The target is ClpS, a bacterial adapter protein that delivers substrates to the ATP-dependent Clp protease. The site is a mostly helical surface with a loop at its edge, and the binder is a 115-residue nanobody.

Target sequence: MAVLLHNDDYTTMEFVIEVLIRFFKRTPEESVKIMLSVHERGSGVAGVYPAEIAETKVSQVMDYAKASGFPLRATTEPA

Starting nanobody: QVQLQESGGGLVQAGGSLRLSCAASGSIRSSDALTWYRQAPGKQREWVATMLSPTSKYYASSVEGRFTLSRDNAKNTVYLQMNSLKPEDTAVYYCNLYRRRRSYWGQGTQVTVSS

Here is the predicted structure of the unmutated complex.
């Protein structure tokens, strides 16, 4: 299962990078590339996991975004 | 609409230095992502470095420690200081400004590093 992050007009680029490092264990270089892809293409793959883990990651990201005041959305789809 | 113009490219010997400039036609905003890319002949465009703010700068592993981003807000200009240049750094370097789902590109500047 792939976890996707979706672009919006309010979530900062720095917050997206923080999420990628904190929840998806991406390096800083990988995180910038994924963040730019989210902004350019509307969404980007944050990581690929077994279904249960992917759904947990989505919940963690959306809870963290809500607590941080951002409307960042994450979803799962078949990889 | 933002227009970008790169300058400062040229021919340099390996181990040398160049400073590239990217001049924007208007104010650079705090929400802008400022990125350098490069493209060697016959290769795909490669990400080099991105600056989101004075304290948020990111570099490709191939250039980390050798290249440094900076900006001059009064001149609406971003700089890429390139030190310890290698022949594999030879490419056309492009400046990119990303603002709210739009990318703005310069025409590129050639950097050639001789052995």
């Amino acid at each position: 299962m792939a976890v996707l992050l979706h672009n919006d007009d309010y979530t900062t680029m720095e917050f997206v990078i923080e999420v990628l490092i904190r929840f998806f264990k991406r390096t800083p270089e990988e995180s910038v590339k994924i963040m730019l892809s989210v902004h350019e293409r509307g969404s980007g793959v944050a990581g690929v996991y077994p279904a249960e883990i992917a759904e947990t990651k989505v919940s963690q990201v959306m809870d963290y975004a809500k607590a941080s005041g951002f409307p960042l959305r994450a979803t799962t789809e078949p990889a | 609409q933002v227009q970008l113009q790169e300058s400062g490219g040229g021919l340099v010997q390996a181990g040398g230095s160049l400073r590239l400039s990217c001049a924007a036609s208007g104010s650079i905003r705090s929400s802008d992502a400022l990125t350098w890319y490069r493209q060697a002949p016959g290769k795909q465009r490669e990400w080099v470095a991105t600056m989101l703010s004075p304290t948020s700068k990111y570099y490709a592993s191939s250039v980390e420690g050798r290249f440094t981003l900076s900006r001059d807000n009064a001149k609406n200009t971003v700089y890429l200081q390139m030190n310890s240049l290698k022949p594999e750094d030879t490419a056309v370097y492009y400046c990119n400004l990303y603002r709210r789902r739009r990318s703005y590109w310069g025409q590129g500047t050639q950097v050639t590093v001789s052995s």

Every structure and outcome here is a computer prediction, and none has been measured. Residues are numbered sequentially along each chain, without an antibody numbering scheme. Each mutant is made from the best design so far, called the parent.

Leu52, in the binder's CDR2, rests against the target's Met13, Glu14 and Met35. Does Leu52→Glu retain, exceed or fall short of the parent's binding?

Prediction: It falls far short. No reliable bound arrangement emerges, so there are no new contacts to read. A carboxylate is probably costly to bury between two methionines, especially beside the acidic Glu14.

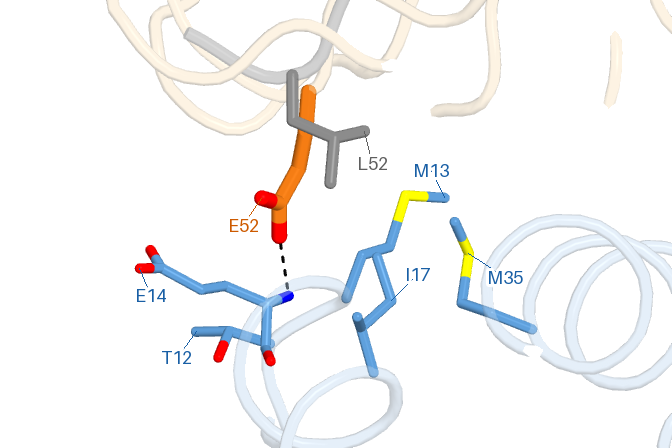
Leu52→Glu, with the old side chain in gray, the new one in orange and target residues, including Met13, Glu14 and Met35, in blue. Throughout, dashed lines are the polar contacts of just the one model drawn; only those that persist from model to model count as bonds in the text.

Thr35, in CDR1, only grazes the target's Leu36. Do you think Thr35→Leu leaves the target more firmly bound?

Prediction: No, less firmly. The mutant cannot be placed on the target with confidence. Pairing two leucines sounds attractive, but there may be no room for the larger side chain.

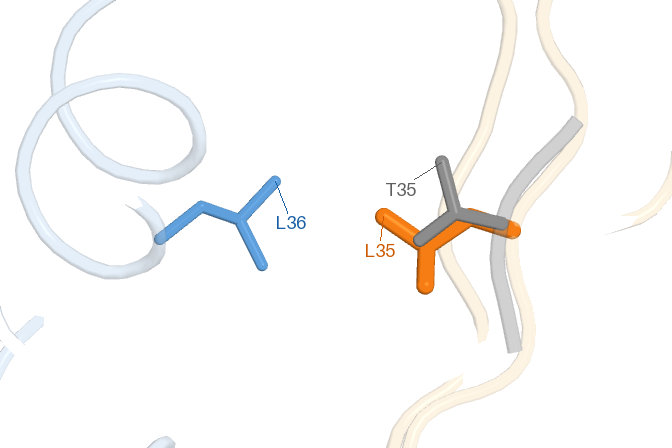
Thr35→Leu beside the target's Leu36.

Ser53, in CDR2, brushes the target's Glu14. Will the target be bound less tightly after Ser53→Lys?

Prediction: No, about equally tightly. The lysine now lies against Glu14, but opposite charges exposed to water often gain little from meeting, which may be the case here. The parent keeps its serine.

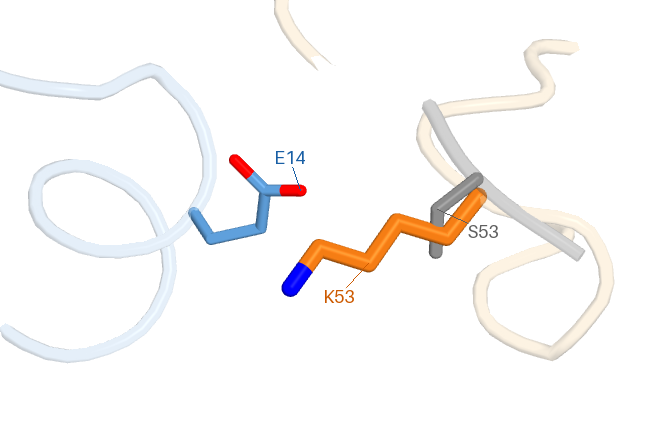
Ser53→Lys beside the target's Glu14.

Return to the binder's Leu52, among the target's Met13, Glu14 and Met35. How does Leu52→Arg compare with the parent?

Prediction: It probably underperforms the parent. Its position on the target is uncertain. Although arginine could complement Glu14, the methionines seem to need a nonpolar partner, since charges of both signs lose ground.

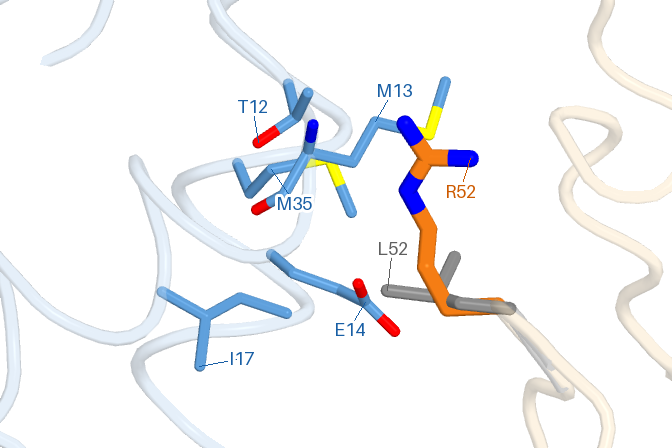
Leu52→Arg, overlaid on the parent's pose, with the target's Met13, Glu14, Ile17 and Met35.

Arg100, in CDR3, forms a salt bridge with the target's Asp9. Does Arg100→Lys match the parent's binding, exceed it or fall short?

Prediction: It exceeds it, and this mutant becomes the parent. The salt bridge is gone and Lys100 merely skims the target's His39, so its own contacts do not explain the gain. Its neighbors shift, however. The binder's Arg101 trades its own bridge to Asp9 for a hydrogen bond to His39, and Tyr98 moves from the target's Met13 toward Leu36 and Glu40. Perhaps the loop as a whole sits better.

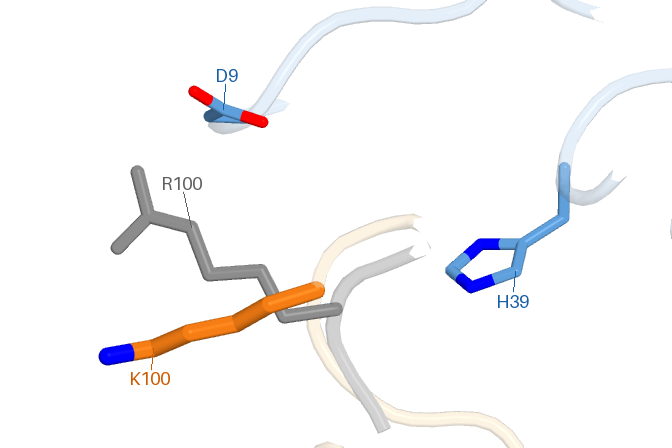
Arg100→Lys with the target's Asp9 and His39.

The binder's Arg101 makes that hydrogen bond to His39 through its backbone. Would you expect Arg101→Lys to hold the target more firmly?

Prediction: No, less firmly. Lys101 keeps only a faint contact with His39. The charge is unchanged, so the loss may come from a shift in the loop that breaks the backbone bond.

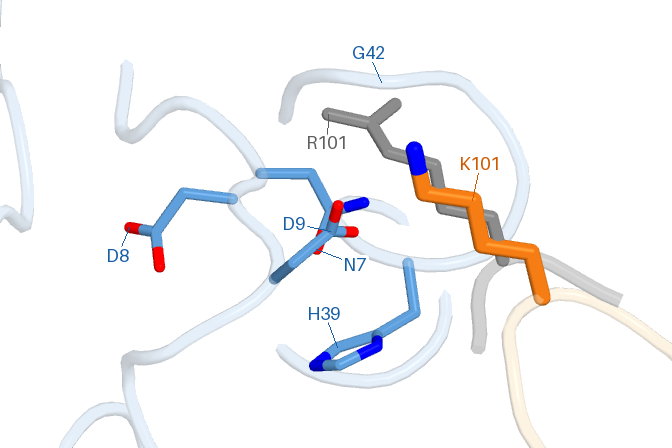
Arg101→Lys with the target's Asn7, Asp9 and His39.

The binder's Ser53 still sits just within reach of the target's Glu14. Will Ser53→Trp loosen binding?

Prediction: Yes, the target is bound less tightly. For all its size, tryptophan makes only the same glancing contact. The ring probably adds bulk without finding a nonpolar surface to cover.

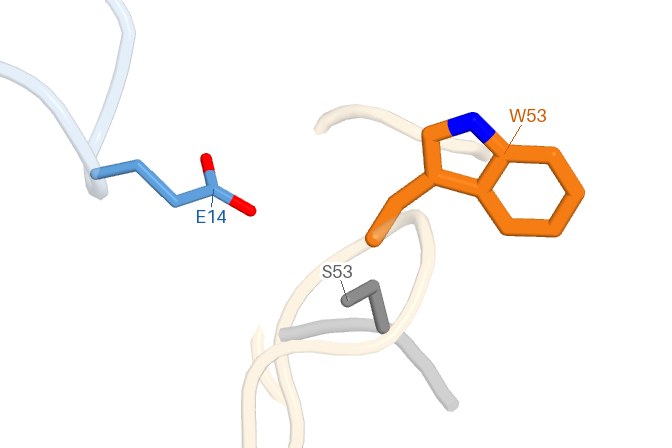
Ser53→Trp beside the target's Glu14.

In CDR3, Lys100 lightly touches the target's His39, and the backbone of Arg101 bonds to it. What do Lys100→Leu and Arg101→Asn together do to this binder?

Prediction: It probably does worse than the parent. Leu100 finds no lasting partner, while Asn101 hydrogen bonds to the target's Asn7 and Asp9. The binder's Tyr98 leaves Leu36, returns to Met13 and regains a hydrogen bond to the backbone of His39. This resembles the starting arrangement, which may be less favorable despite the added bonds. Neither change can be blamed alone.

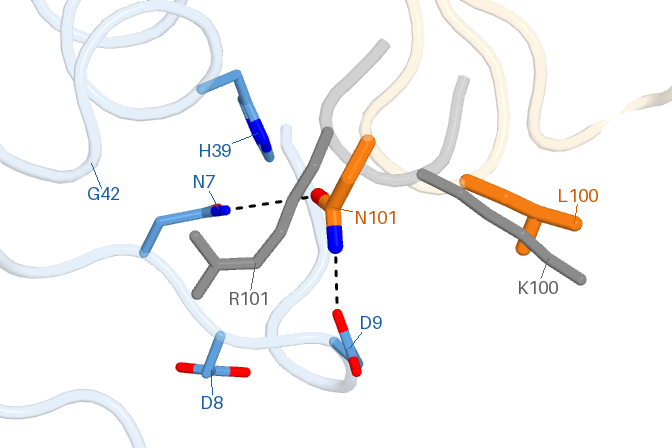
Lys100→Leu and Arg101→Asn with the target's Asn7, Asp9 and His39.

In the current parent, Leu52 lies against the target's Met13 and Glu14, and Lys100 grazes His39. Do Leu52→Asp and Lys100→Leu together retain, exceed or fall short of its binding?

Prediction: They fall far short. No convincing complex forms. The two effects cannot be separated, but Asp52 is the likelier culprit, because glutamate alone at that position brings a similarly large loss.

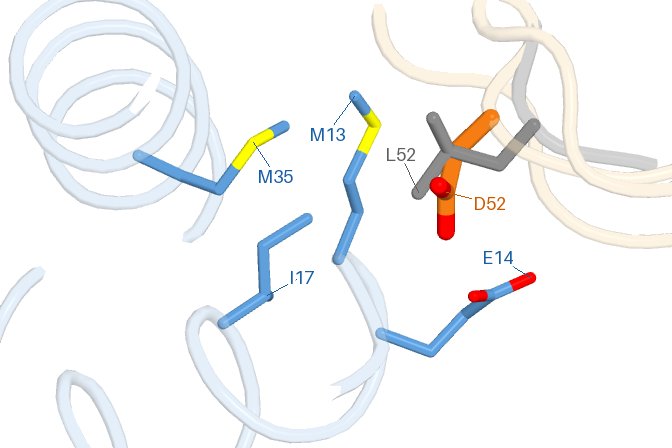
Leu52→Asp, overlaid on the parent's pose, with the target's Met13, Glu14, Ile17 and Met35.

Ser103, in CDR3, hydrogen bonds to the target's Glu40. What is your guess: is the target held more firmly after Ser103→Glu?

Prediction: No, less firmly. Glu103 presses against Glu40, bringing two negative charges close together. A useful hydrogen bond has probably been exchanged for repulsion.

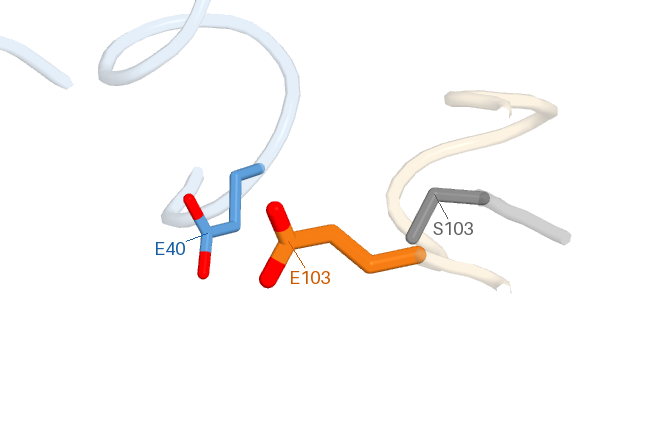
Ser103→Glu beside the target's Glu40.

Consider the binder's Arg101 again, with its backbone bond to the target's His39. Will binding be less tight after Arg101→Asp?

Prediction: Yes, less tight. Asp101 gains a hydrogen bond to the target's Asn7, but loses the one to His39 and sits near the target's Asp9. The lost bond and the like charges plausibly outweigh the gain.

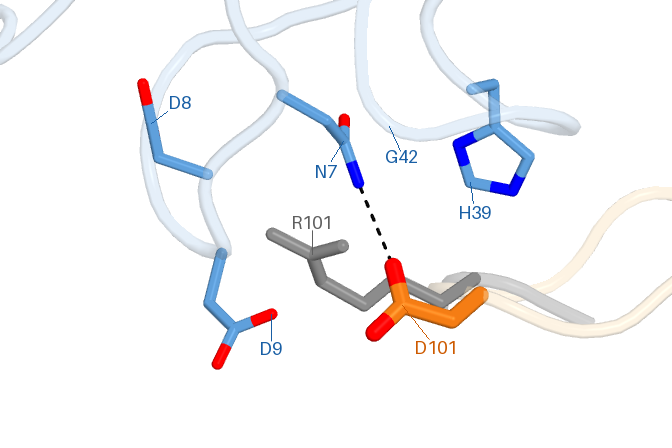
Arg101→Asp with the target's Asn7, Asp9 and His39.

The binder's Leu52 still contacts the target's Met13 and Glu14. How would you rate Leu52→Phe, which keeps the position nonpolar, against the parent?

Prediction: It probably underperforms. The ring keeps both contacts and also reaches the target's Ile17 and Met35, so the contacts alone do not explain the loss. A larger, stiffer side chain may fit this patch less comfortably than leucine does.

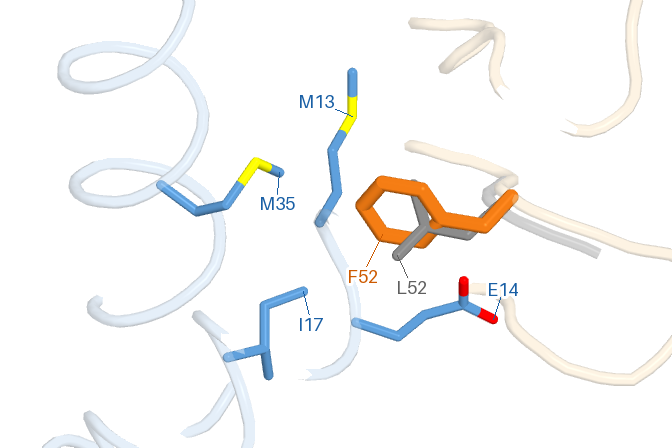
Leu52→Phe with the target's Met13, Glu14, Ile17 and Met35.

Tyr98, in CDR3, leans on the target's Leu36, His39 and Glu40. Does Tyr98→Gln keep, surpass or fall below the parent's binding?

Prediction: It surpasses it, and Gln98 joins Lys100 in the new parent. Glutamine gives up Leu36 but stays against His39 and Glu40. A slimmer, flexible amide may suit these polar neighbors better than an aromatic ring.

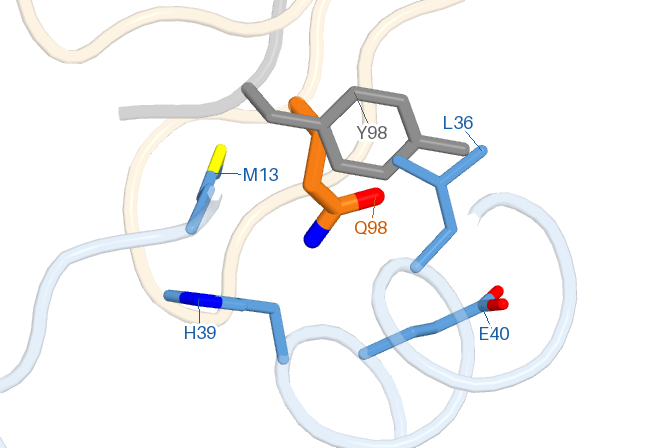
Tyr98→Gln with the target's Met13, Leu36, His39 and Glu40.

Ser53 and Ser56, both in CDR2, each make slight contact with the target's Glu14. Do you suppose Ser53→Tyr with Ser56→Asp gives a firmer hold?

Prediction: No, a far weaker one. Tyr53 has no stable contact with the target, and Asp56 puts a negative charge near Glu14. Repulsion is a likely cause, though the ring may also cost something, as tryptophan does at the same position.

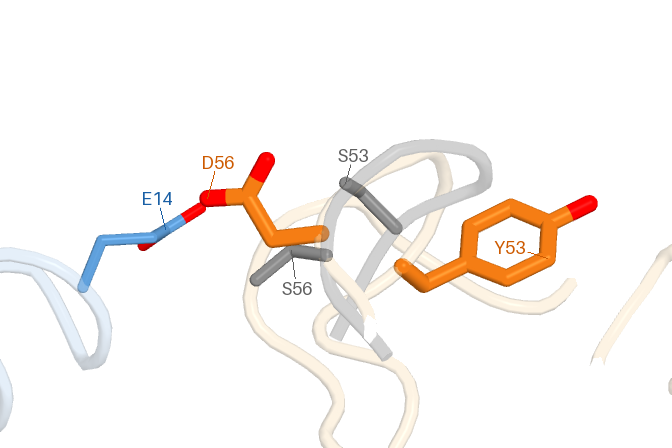
Ser53→Tyr and Ser56→Asp beside the target's Glu14.

The binder's Gln98 rests on the target's His39 and Glu40. Will the target be bound less tightly after Gln98→Phe?

Prediction: Yes, much less tightly. Phenylalanine touches both residues and adds the target's Met13 and Leu36, so once again broader contact brings no benefit. Both aromatic residues trail glutamine here, which suggests that a bulky ring is poorly suited to this polar spot.

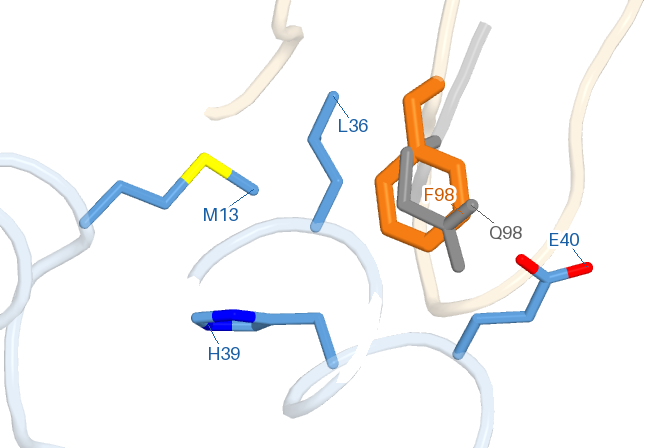
Gln98→Phe with the target's Met13, Leu36, His39 and Glu40.

Ser31, in CDR1, skims the target's Met13, and in this parent Arg101 only brushes Asn7, His39 and Glu40. How does a mutant with Ser31→Asp and Arg101→Ser compare?

Prediction: It probably outperforms the parent, and both changes are kept. Each new residue makes the same light contacts as the old one, leaving the gain unexplained. Shedding a long, little-used arginine might help, as might the shift in overall charge, but neither change is tested alone.

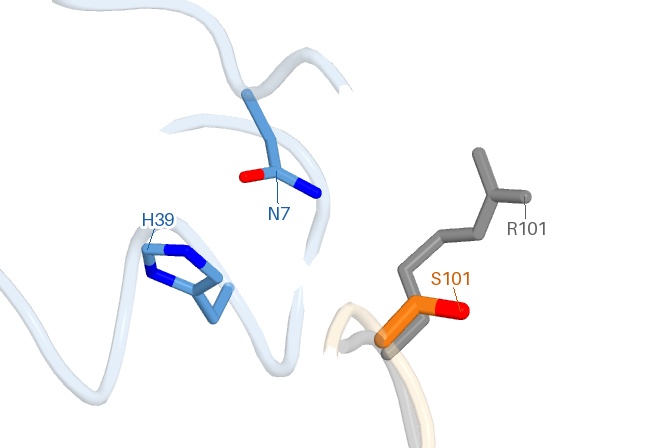
Arg101→Ser with the target's Asn7 and His39.

That mutant is the best design overall. It carries Ser31→Asp, Tyr98→Gln, Arg100→Lys and Arg101→Ser, has a confidently modelled interface, and is predicted to bind far better than the starting nanobody.

Final nanobody: QVQLQESGGGLVQAGGSLRLSCAASGSIRSDDALTWYRQAPGKQREWVATMLSPTSKYYASSVEGRFTLSRDNAKNTVYLQMNSLKPEDTAVYYCNLQRKSRSYWGQGTQVTVSS

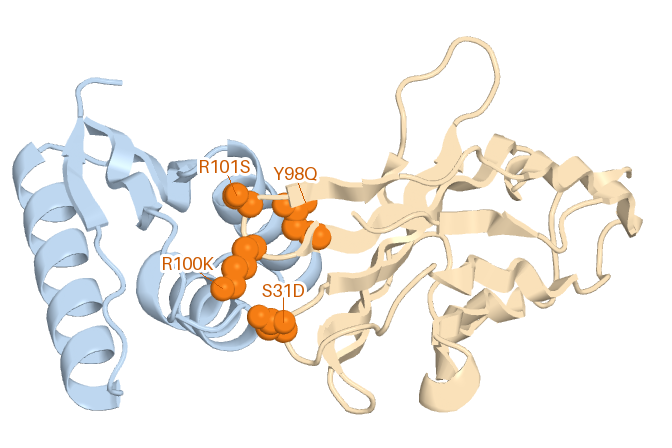
The final complex, with the target in pale blue, the binder in pale orange and the side chains that differ from the start as orange spheres.

So what does ClpS want from a binder? The predictions favor a largely nonpolar core laid across its helices. The binder's Ala33 meets the target's Met13, Thr50 meets Val32, Trp47 covers Glu29, Val32 and Lys33, and Tyr58 covers Ile17, Pro28 and Val32, while the backbone of Ser61 bonds to Glu29. These contacts appear in both the starting and final designs, though the positions are never varied. At binder position 52, against Met13, Glu14 and Met35, the preference is for leucine over either a charge or a larger ring.

Around that core, the predictions favor polar side chains on the binder: glutamine at 98 against the target's His39 and Glu40, lysine over arginine at 100, and small serines at 53, 56 and 103. Serine at 101 is favored in combination with aspartate at 31. They disfavor aromatic rings at 52, 53 and 98, and acidic side chains close to the target's Asp9, Glu14 or Glu40. On this surface, an extra contact or salt bridge is not enough by itself to improve predicted binding.